# A helical minibinder against phosphoenolpyruvate guanylyltransferase

The starting design is a 69-residue helical minibinder set against phosphoenolpyruvate guanylyltransferase from Rubrobacter xylanophilus.

Target sequence: MSVFAVVPVKELRGAKSRLGAVLDPVGRAGLTLHMLRRVVPALRGAGLRRVLVVSPDPAVLEEARLLGAAGLRQEGFGLNAALEEGRRRALEEGAGALLALPADLPLIEPADVAALLEVAGEGPCAVISPDDARSGTNALLLRPPGALPFSFGPGSFGVHLQAALRRGVRVRVCERPNVAFDLDSPEDLARLEASGGVQYRPRRA

Starting binder: MSKREREKYLKKVFKKAAKETEESGLKGLDAADAFYEILVKKFGLTPEEAKKLTNDYLVLLAEEMEKKQ

The predicted pose of the binder on its target:
């Protein structure tokens, strides 16, 4: 079964804008690349041979290739457009399943990815991993790749779960702490630093 | 009310709303819609609180459907 991972990444210049109070643009770009350097190896370490990073930013695409992933230049605007472009490419390359996984999961490990794959079992399914609040979606595994429309964003956990139920798609919820933690705010960065993850990089004076 | 006290209250509300929804005989997403309406109209929860509890209810619905396969 060919599982393609699709990892959308924003342009570095505009990435993590909510962290502007604590990190300058160089620090935010560095943080984004650091998380990509965590996410791609976690996917590959779980045995996913097909990892596709989708971004409008050439520096992100080059970093993806250095990490052993393929890069796809994003043309549409926004997270869901990146995911749809990645899905289209994965289908063209014969994907039997798709794992949509944003890059901002700084604590993710190969064992977490393996758990998502194990929960999927065999046959058609959707596996949904929410954030801690069960509000957004931090991972979505679909077999076949087109089983659900993408509706990532605020409130998307309920939207994806309801879509699976409405369509009669076999659905499982997988909740792992390292998948549930996504880095978006200064509070999240402080929590990450306390856990021994990414080094905090103060805003330059 | 502290966050811990609020959480305990919401757990009690969840149980009461789920029982009332079960007694209605509604199934699937219709039950989830009824559950949400009970939380807002009868218990006066904020939309944010009601949405969160309804997501928890949807997880239970998904687990029940899984068992029937």
């Amino acid at each position: 079964m060919s599982v393609f991972a699709v990892v959308p990444v924003k342009e570095l210049r505009g990435a993590k804008s909510r962290l502007g109070a604590v990190l300058d643009p160089v620090g935010r770009a560095g943080l984004t690349l650091h998380m990509l350097r965590r996410v791609v190896p976690a996917l590959r370490g779980a045995g996913l041979r097909r990892v596709l990073v989708v971004s409008p930013d050439p520096a992100v695409l080059e970093e993806a290739r250095l990490l052993g992933a393929a890069g796809l230049r994003q043309e549409g605007f926004g997270l869901n457009a990146a995911l749809e472009e990645g899905r289209r490419r994965a289908l063209e390359e014969g994907a039997g399943a798709l794992l949509a996984l944003p890059a901002d999961l700084p604590l993710i490990e190969p064992a977490d990815v393996a758990a998502l794959l194990e929960v999927a079992g065999e046959g058609p399914c959707a596996v949904i991993s929410p954030d801690d609040a069960r509000s957004g979606t931090n991972a979505l595994l679909l077999r076949p790749p087109g089983a659900l429309p993408f509706s990532f964003g605020p409130g998307s956990f309920g939207v994806h779960l309801q879509a699976a139920l409405r369509r009669g798609v076999r659905v499982r919820v997988c909740e792992r702490p390292n998948v549930a933690f996504d880095l978006d705010s200064p509070e999240d960065l402080a929590r990450l630093e306390a856990s021994g993850g990414v080094q905090y990089r103060p805003r330059r004076a | 009310m502290s966050k811990r006290e609020r959480e305990k209250y919401l757990k009690k509300v969840f149980k009461k709303a789920a029982k009332e929804t079960e007694e209605s005989g509604l199934k699937g997403l219709d039950a989830a819609d009824a559950f949400y309406e009970i939380l807002v109209k009868k218990f006066g929860l904020t939309p944010e609180e009601a949405k969160k509890l309804t997501n928890d209810y949807l997880v239970l619905l998904a687990e029940e459907m899984e068992k029937k396969q």

The binder's third helix supplies most of the interface. Its N55, D56 and V59 gather around target R134 and F157, L58 and M65 lie along the target helix bearing L161, Q162 and L165, and E66 pairs with target R172. From the binder's second helix, L29 reaches target Q162, L165 and R166.

Throughout, residues numbered above 100 belong to the target, and the rest to the binder. All structures and changes in binding are a model's predictions, and none has been measured.

## Along the target helix

The first design is L58->V + E66->D. At the start, L58 rests against target L161 and Q162, while E66 forms a salt bridge with R172. Predicted affinity decreases sharply, and the binder can no longer be placed reliably. Both side chains become shorter and may fail to reach their partners, but their effects cannot be separated.

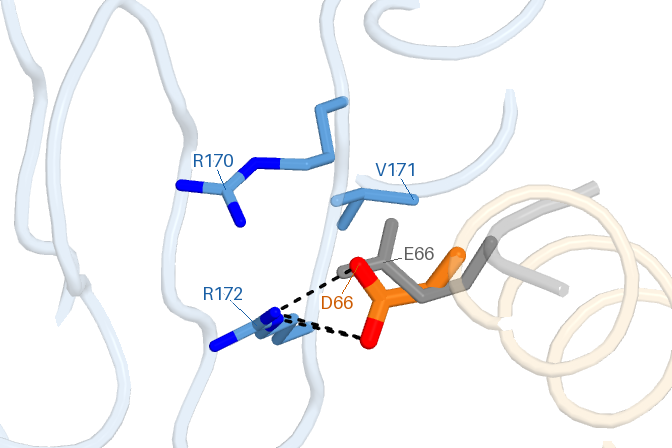
E66->D beside target R170, V171 and R172, with the old side chain gray, the new one orange and the target's residues blue. Only one of the repeated predictions is pictured each time, with dashes for its possible hydrogen bonds; the text follows the consensus of the predictions, so the two can differ.

In K12->E + V59->I, the lysine has no lasting target contact, and the valine touches R134 and F157. Predicted affinity decreases. I59 keeps the same partners, while binder Q69 loses its contact with R170. Either the added bulk or the charge reversal could be responsible.

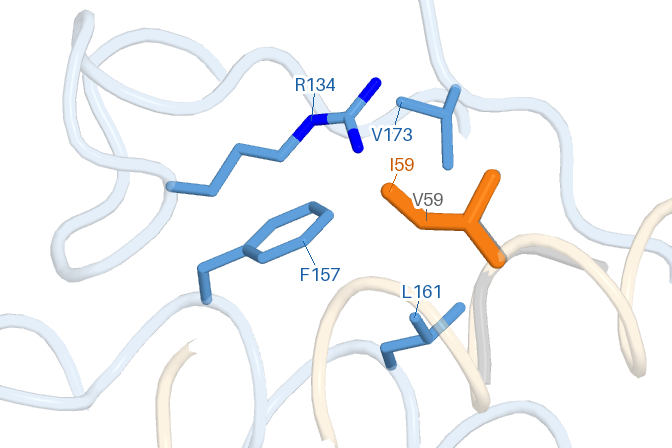
V59->I among target R134, F157, L161 and V173.

L29->P + A62->H replaces the leucine lying on Q162, L165 and R166, and an alanine that only grazes L161 and V171. The result is a large decrease in predicted affinity, with no dependable bound arrangement. Proline may disturb the second helix, and histidine may crowd the interface. The starting design remains the running best.

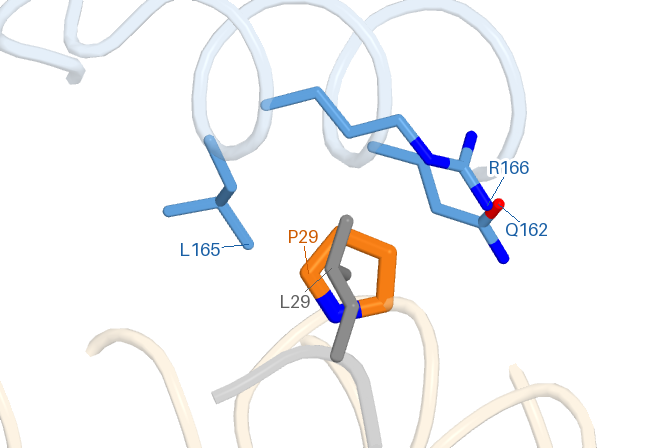
L29->P facing target Q162, L165 and R166.

A62->N + K68->A changes that same alanine near L161 and V171, plus a lysine with no regular target partner. Predicted affinity increases, and both replacements enter the running best. N62 hydrogen-bonds to the backbone of L161 and touches L165 and V171. Binder V59 trades R134 and F157 for L161 and V173, and L61 meets L165. Since A68 stays off the target, the asparagine is the likelier cause, though this design does not isolate it.

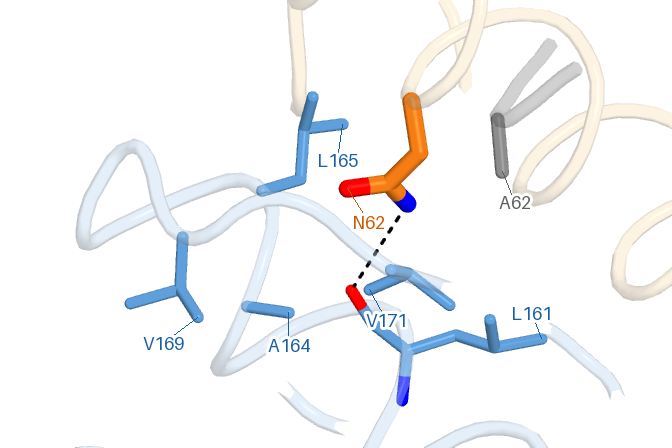
A62->N with target L161, A164, L165, V169 and V171.

L29->T alone puts a small polar residue where leucine covers Q162, L165 and R166. Predicted affinity decreases steeply. T29 retains Q162 and R166 but misses L165, as does binder L61 now, and V59 returns to R134 and F157. Leucine's nonpolar reach probably helps seat the binder along this helix.

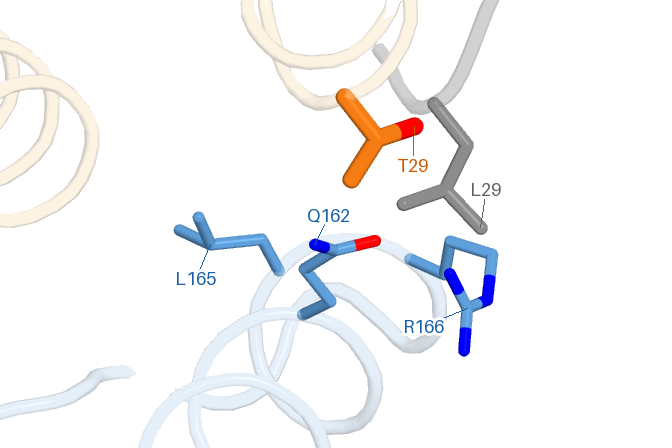
L29->T against target Q162, L165 and R166.

## Toward the target's strand and loop

V59->I now comes by itself, with the valine resting on L161 and V173. Predicted affinity increases, so I59 is carried forward. Its partners are unchanged, and the extra carbon plausibly fills the nonpolar space between them more fully. The earlier design containing I59 also had K12->E, and the side chain faced R134 and F157, so either difference could explain the opposite outcome.

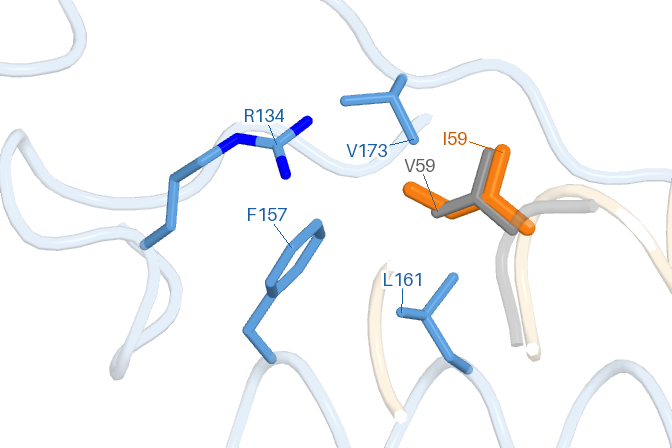
V59->I with target L161 and V173, alongside R134 and F157.

R4->G + E66->I removes an arginine outside the interface and a glutamate that now lies against R170 while pairing with R172. The pair increases predicted affinity and joins the running best. I66 touches R170, the salt bridge is gone, and binder M65 loses contact with V169. Arginine has a hydrocarbon stem beneath its charged tip, which may suit isoleucine. G4 has no steady target contact, but this comparison cannot exclude a contribution from it.

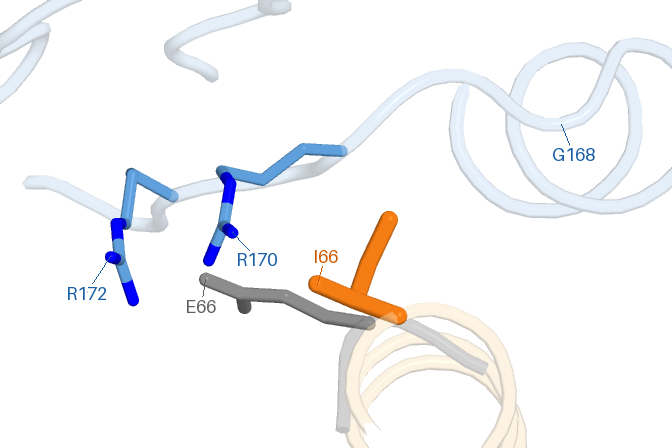
E66->I near target G168, R170 and R172.

I66->L swaps the residue on R170 for its isomer. Predicted affinity decreases. L66 still reaches R170, but binder M65 comes away from L165. With size and nonpolar character conserved, the position of the branch seems to matter, perhaps by influencing how the neighboring residue sits.

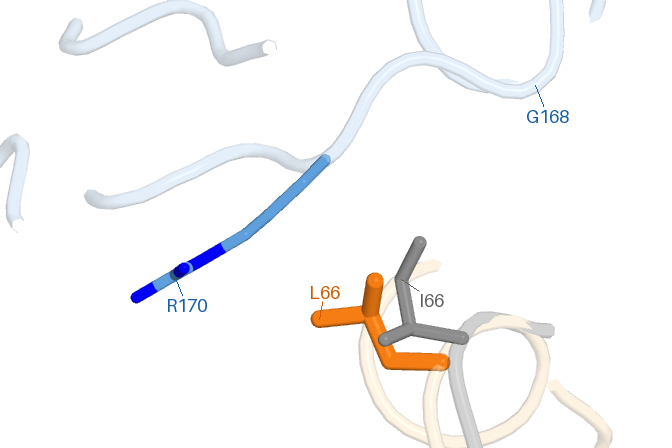
I66->L beside target G168 and R170.

## Around target L165 and the binder's outer surface

L10->K + Y36->K alters the first and second helices at positions that make no consistent target contact. Predicted affinity is essentially unchanged, and the running best stays as it is. Neither lysine engages the target, which probably explains the indifference.

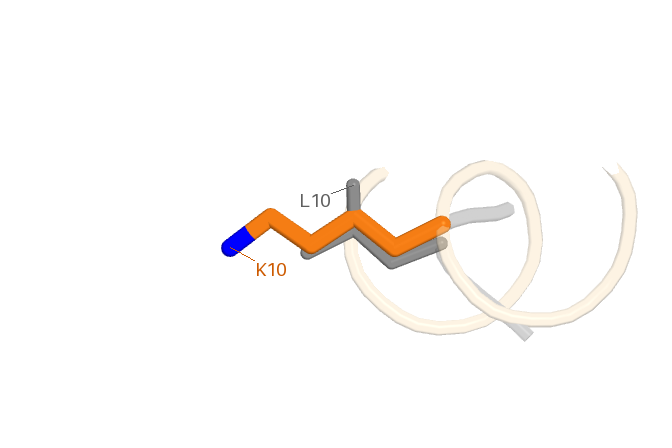
L10->K, with no target residue near enough to be drawn.

Next comes E22->K + M65->Q, where E22 is outside the interface and M65 touches L165 and G168. Predicted affinity holds about level, and neither replacement is kept. Q65 stays against L165 and hydrogen-bonds to its backbone, possibly making up for the loss of methionine's nonpolar contact.

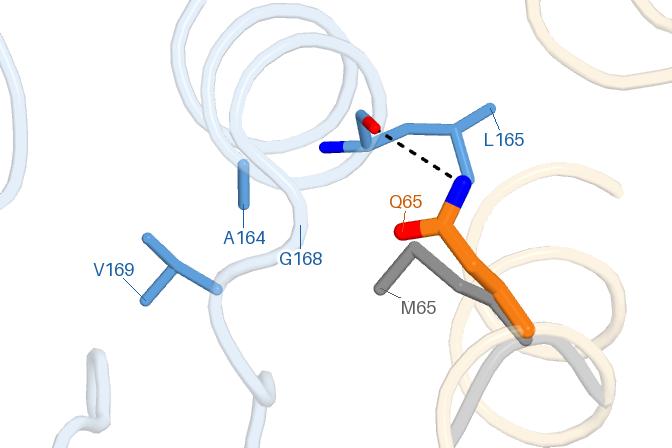
M65->Q with target A164, L165, G168 and V169.

G28->Y + K52->V changes a loop glycine that brushes L165 and a lysine that just reaches A133. There is no clear change in predicted affinity, so the running best stands. Y28 lies against L165, while V52 remains marginal at A133. An added contact at the rim evidently need not bring a net gain.

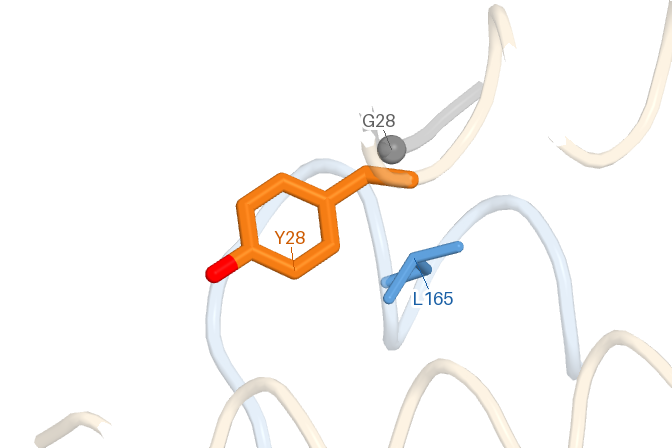
G28->Y next to target L165.

In L58->Y + M65->T, the leucine starts on L161 and Q162, and the methionine on L165 and G168. Predicted affinity decreases. Y58 adds contact with L165 and a hydrogen bond to Q162, but T65 scarcely reaches L165. Binder L29 also loses Q162, and N55 loses F157. The bulky ring may displace its neighbors, or threonine may be too short.

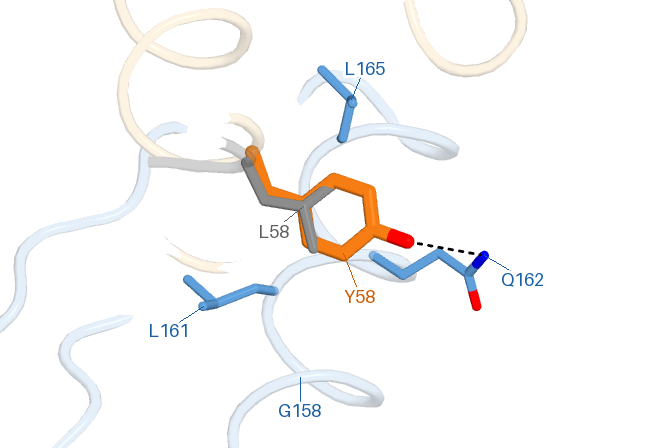
L58->Y among target G158, L161, Q162 and L165.

## Between the target's helix and strand

N62->A + I66->E restores two starting residues. In the running best, N62 now hydrogen-bonds to the backbone of V169 and V171 and lies against R170 and V171, while I66 touches R170. Predicted affinity decreases greatly. A62 makes only glancing contacts, E66 regains the R172 salt bridge, and I59 leaves L161 for R134 and F157. Losing the backbone bonds may let the helix slip, although both replacements could contribute.

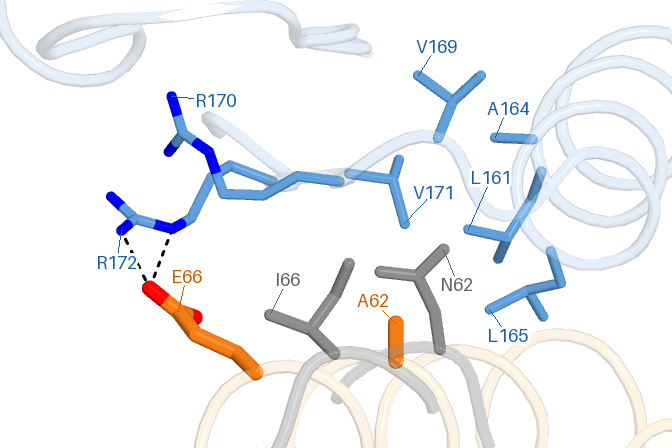
N62->A + I66->E with target L161, L165 and the stretch from V169 to R172.

N62->L exchanges the amide bonded to V169 and V171 for a nonpolar group of similar size. A large decrease in predicted affinity follows. L62 touches V171, but the binder shifts: N55 and I59 lose L161 and engage R134, and L61 loses L165. Filling the space appears insufficient without an amide to pair with the target backbone.

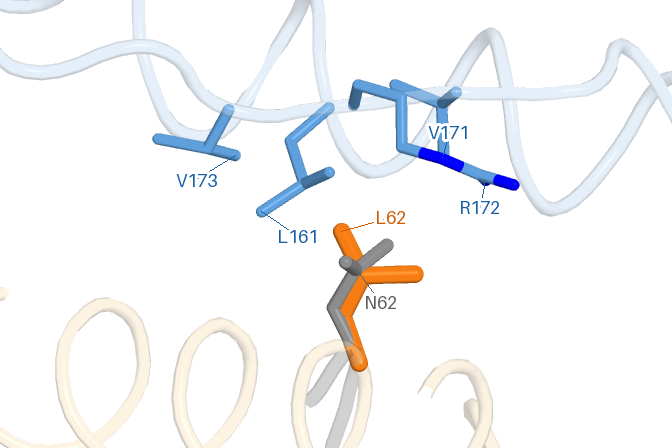
N62->L near target L161, V171, R172 and V173, with the old binder laid onto the new pose.

L58->I + M65->Q revisits the leucine on L161 and Q162 and the methionine on L165 and G168. Predicted affinity stays about the same, and the design is not carried forward. I58 touches L161 and L165, Q65 bonds to the backbone of L165, and binder N55 loses F157. Both replacements roughly preserve size, which may be why they are tolerated.

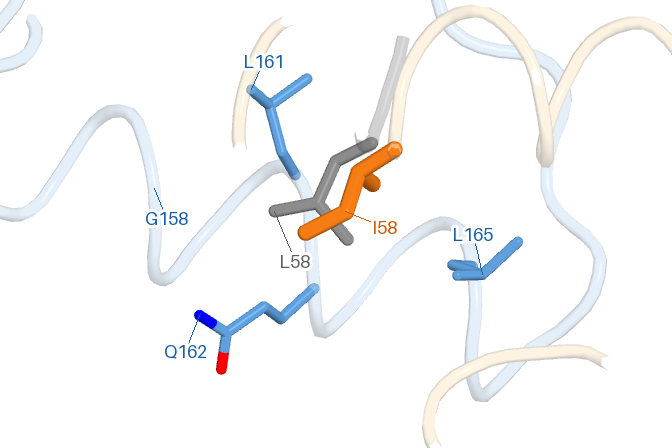
L58->I beside target G158, L161, Q162 and L165.

L29->F places an aromatic ring where leucine meets Q162, L165 and R166. Predicted affinity decreases sharply. F29 touches the same residues, so the contacts do not explain the loss. Taken with the threonine result, it suggests a preference for leucine's particular size and shape.

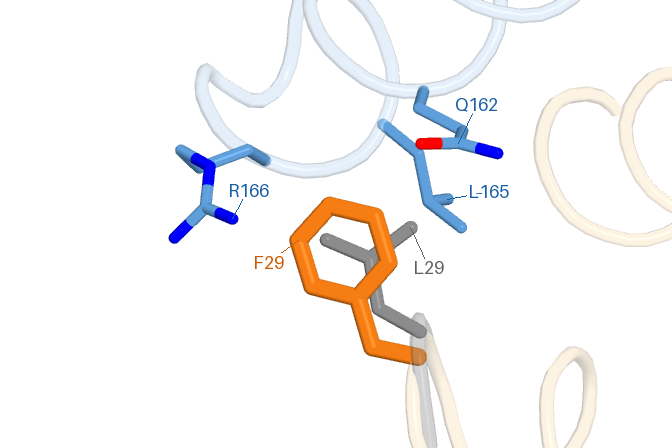
L29->F facing target Q162, L165 and R166.

L61->Y + N62->M replaces a leucine resting on L165 and the asparagine bonded to V169 and V171. Predicted affinity decreases by a wide margin, and no reliable placement emerges. Methionine cannot reproduce the amide's hydrogen bonds, consistent with the other replacements at 62, and tyrosine may add crowding.

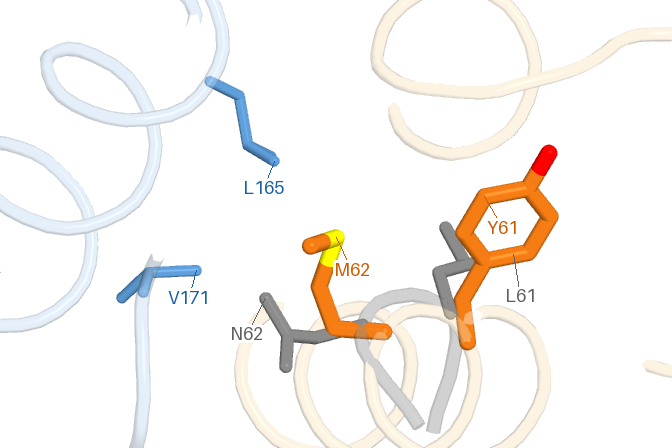
L61->Y + N62->M near target L165 and V171, with the old binder laid onto the new pose.

I66->E alone returns glutamate to the position where isoleucine touches R170. Predicted affinity decreases. E66 keeps that contact and forms the salt bridge with R172, but an exposed charge pair may not repay the cost of shedding water. This comparison isolates a benefit from isoleucine. The loss is also smaller than with N62->A + I66->E, implying that N62 makes its own contribution.

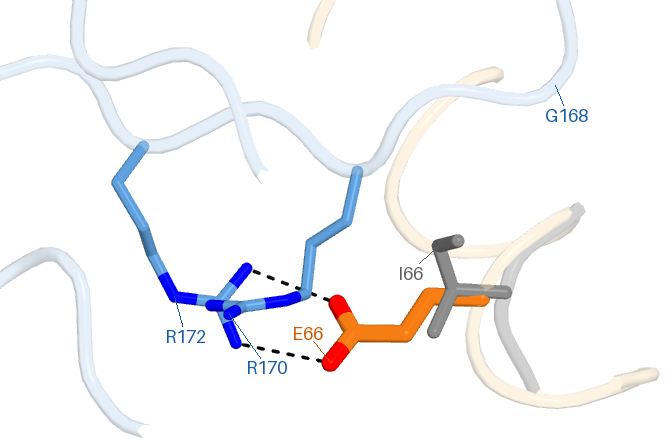
I66->E with target G168, R170 and R172.

## The interface as a whole

The best design overall carries R4->G + V59->I + A62->N + E66->I + K68->A. Its predicted affinity is far above that of the start, and its interface is modelled with confidence.

Final binder: MSKGEREKYLKKVFKKAAKETEESGLKGLDAADAFYEILVKKFGLTPEEAKKLTNDYLILLNEEMIKAQ

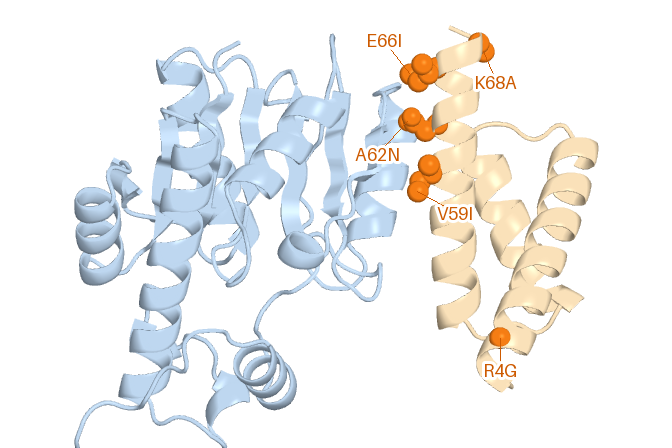
The final complex, with the target pale blue, the binder pale orange and side chains that differ from the start as orange spheres.

The predictions favor a polar anchor surrounded by closely fitted aliphatic side chains. The anchor is asparagine at binder position 62, bonded to the backbone of target V169 and V171. Around it, they favor leucine at 29 against Q162, L165 and R166, isoleucine at 59 when it faces L161 and V173, and isoleucine at 66 along R170.

Binder L58, L61 and M65 extend the cover over the target helix, with isoleucine tolerated at 58 and glutamine at 65. N55 touches F157 and L161, and D56 pairs with R134, but neither is tested by replacement. G4 and A68 have no demonstrated benefit of their own.

The predictions argue most strongly against giving up the amide at 62 or putting threonine or phenylalanine at 29. They also disfavor leucine or glutamate at 66, and tyrosine at 58 combined with threonine at 65. On this surface, backbone hydrogen bonds at the anchor and well-matched side-chain shapes appear to count for more than added bulk or a salt bridge to R172.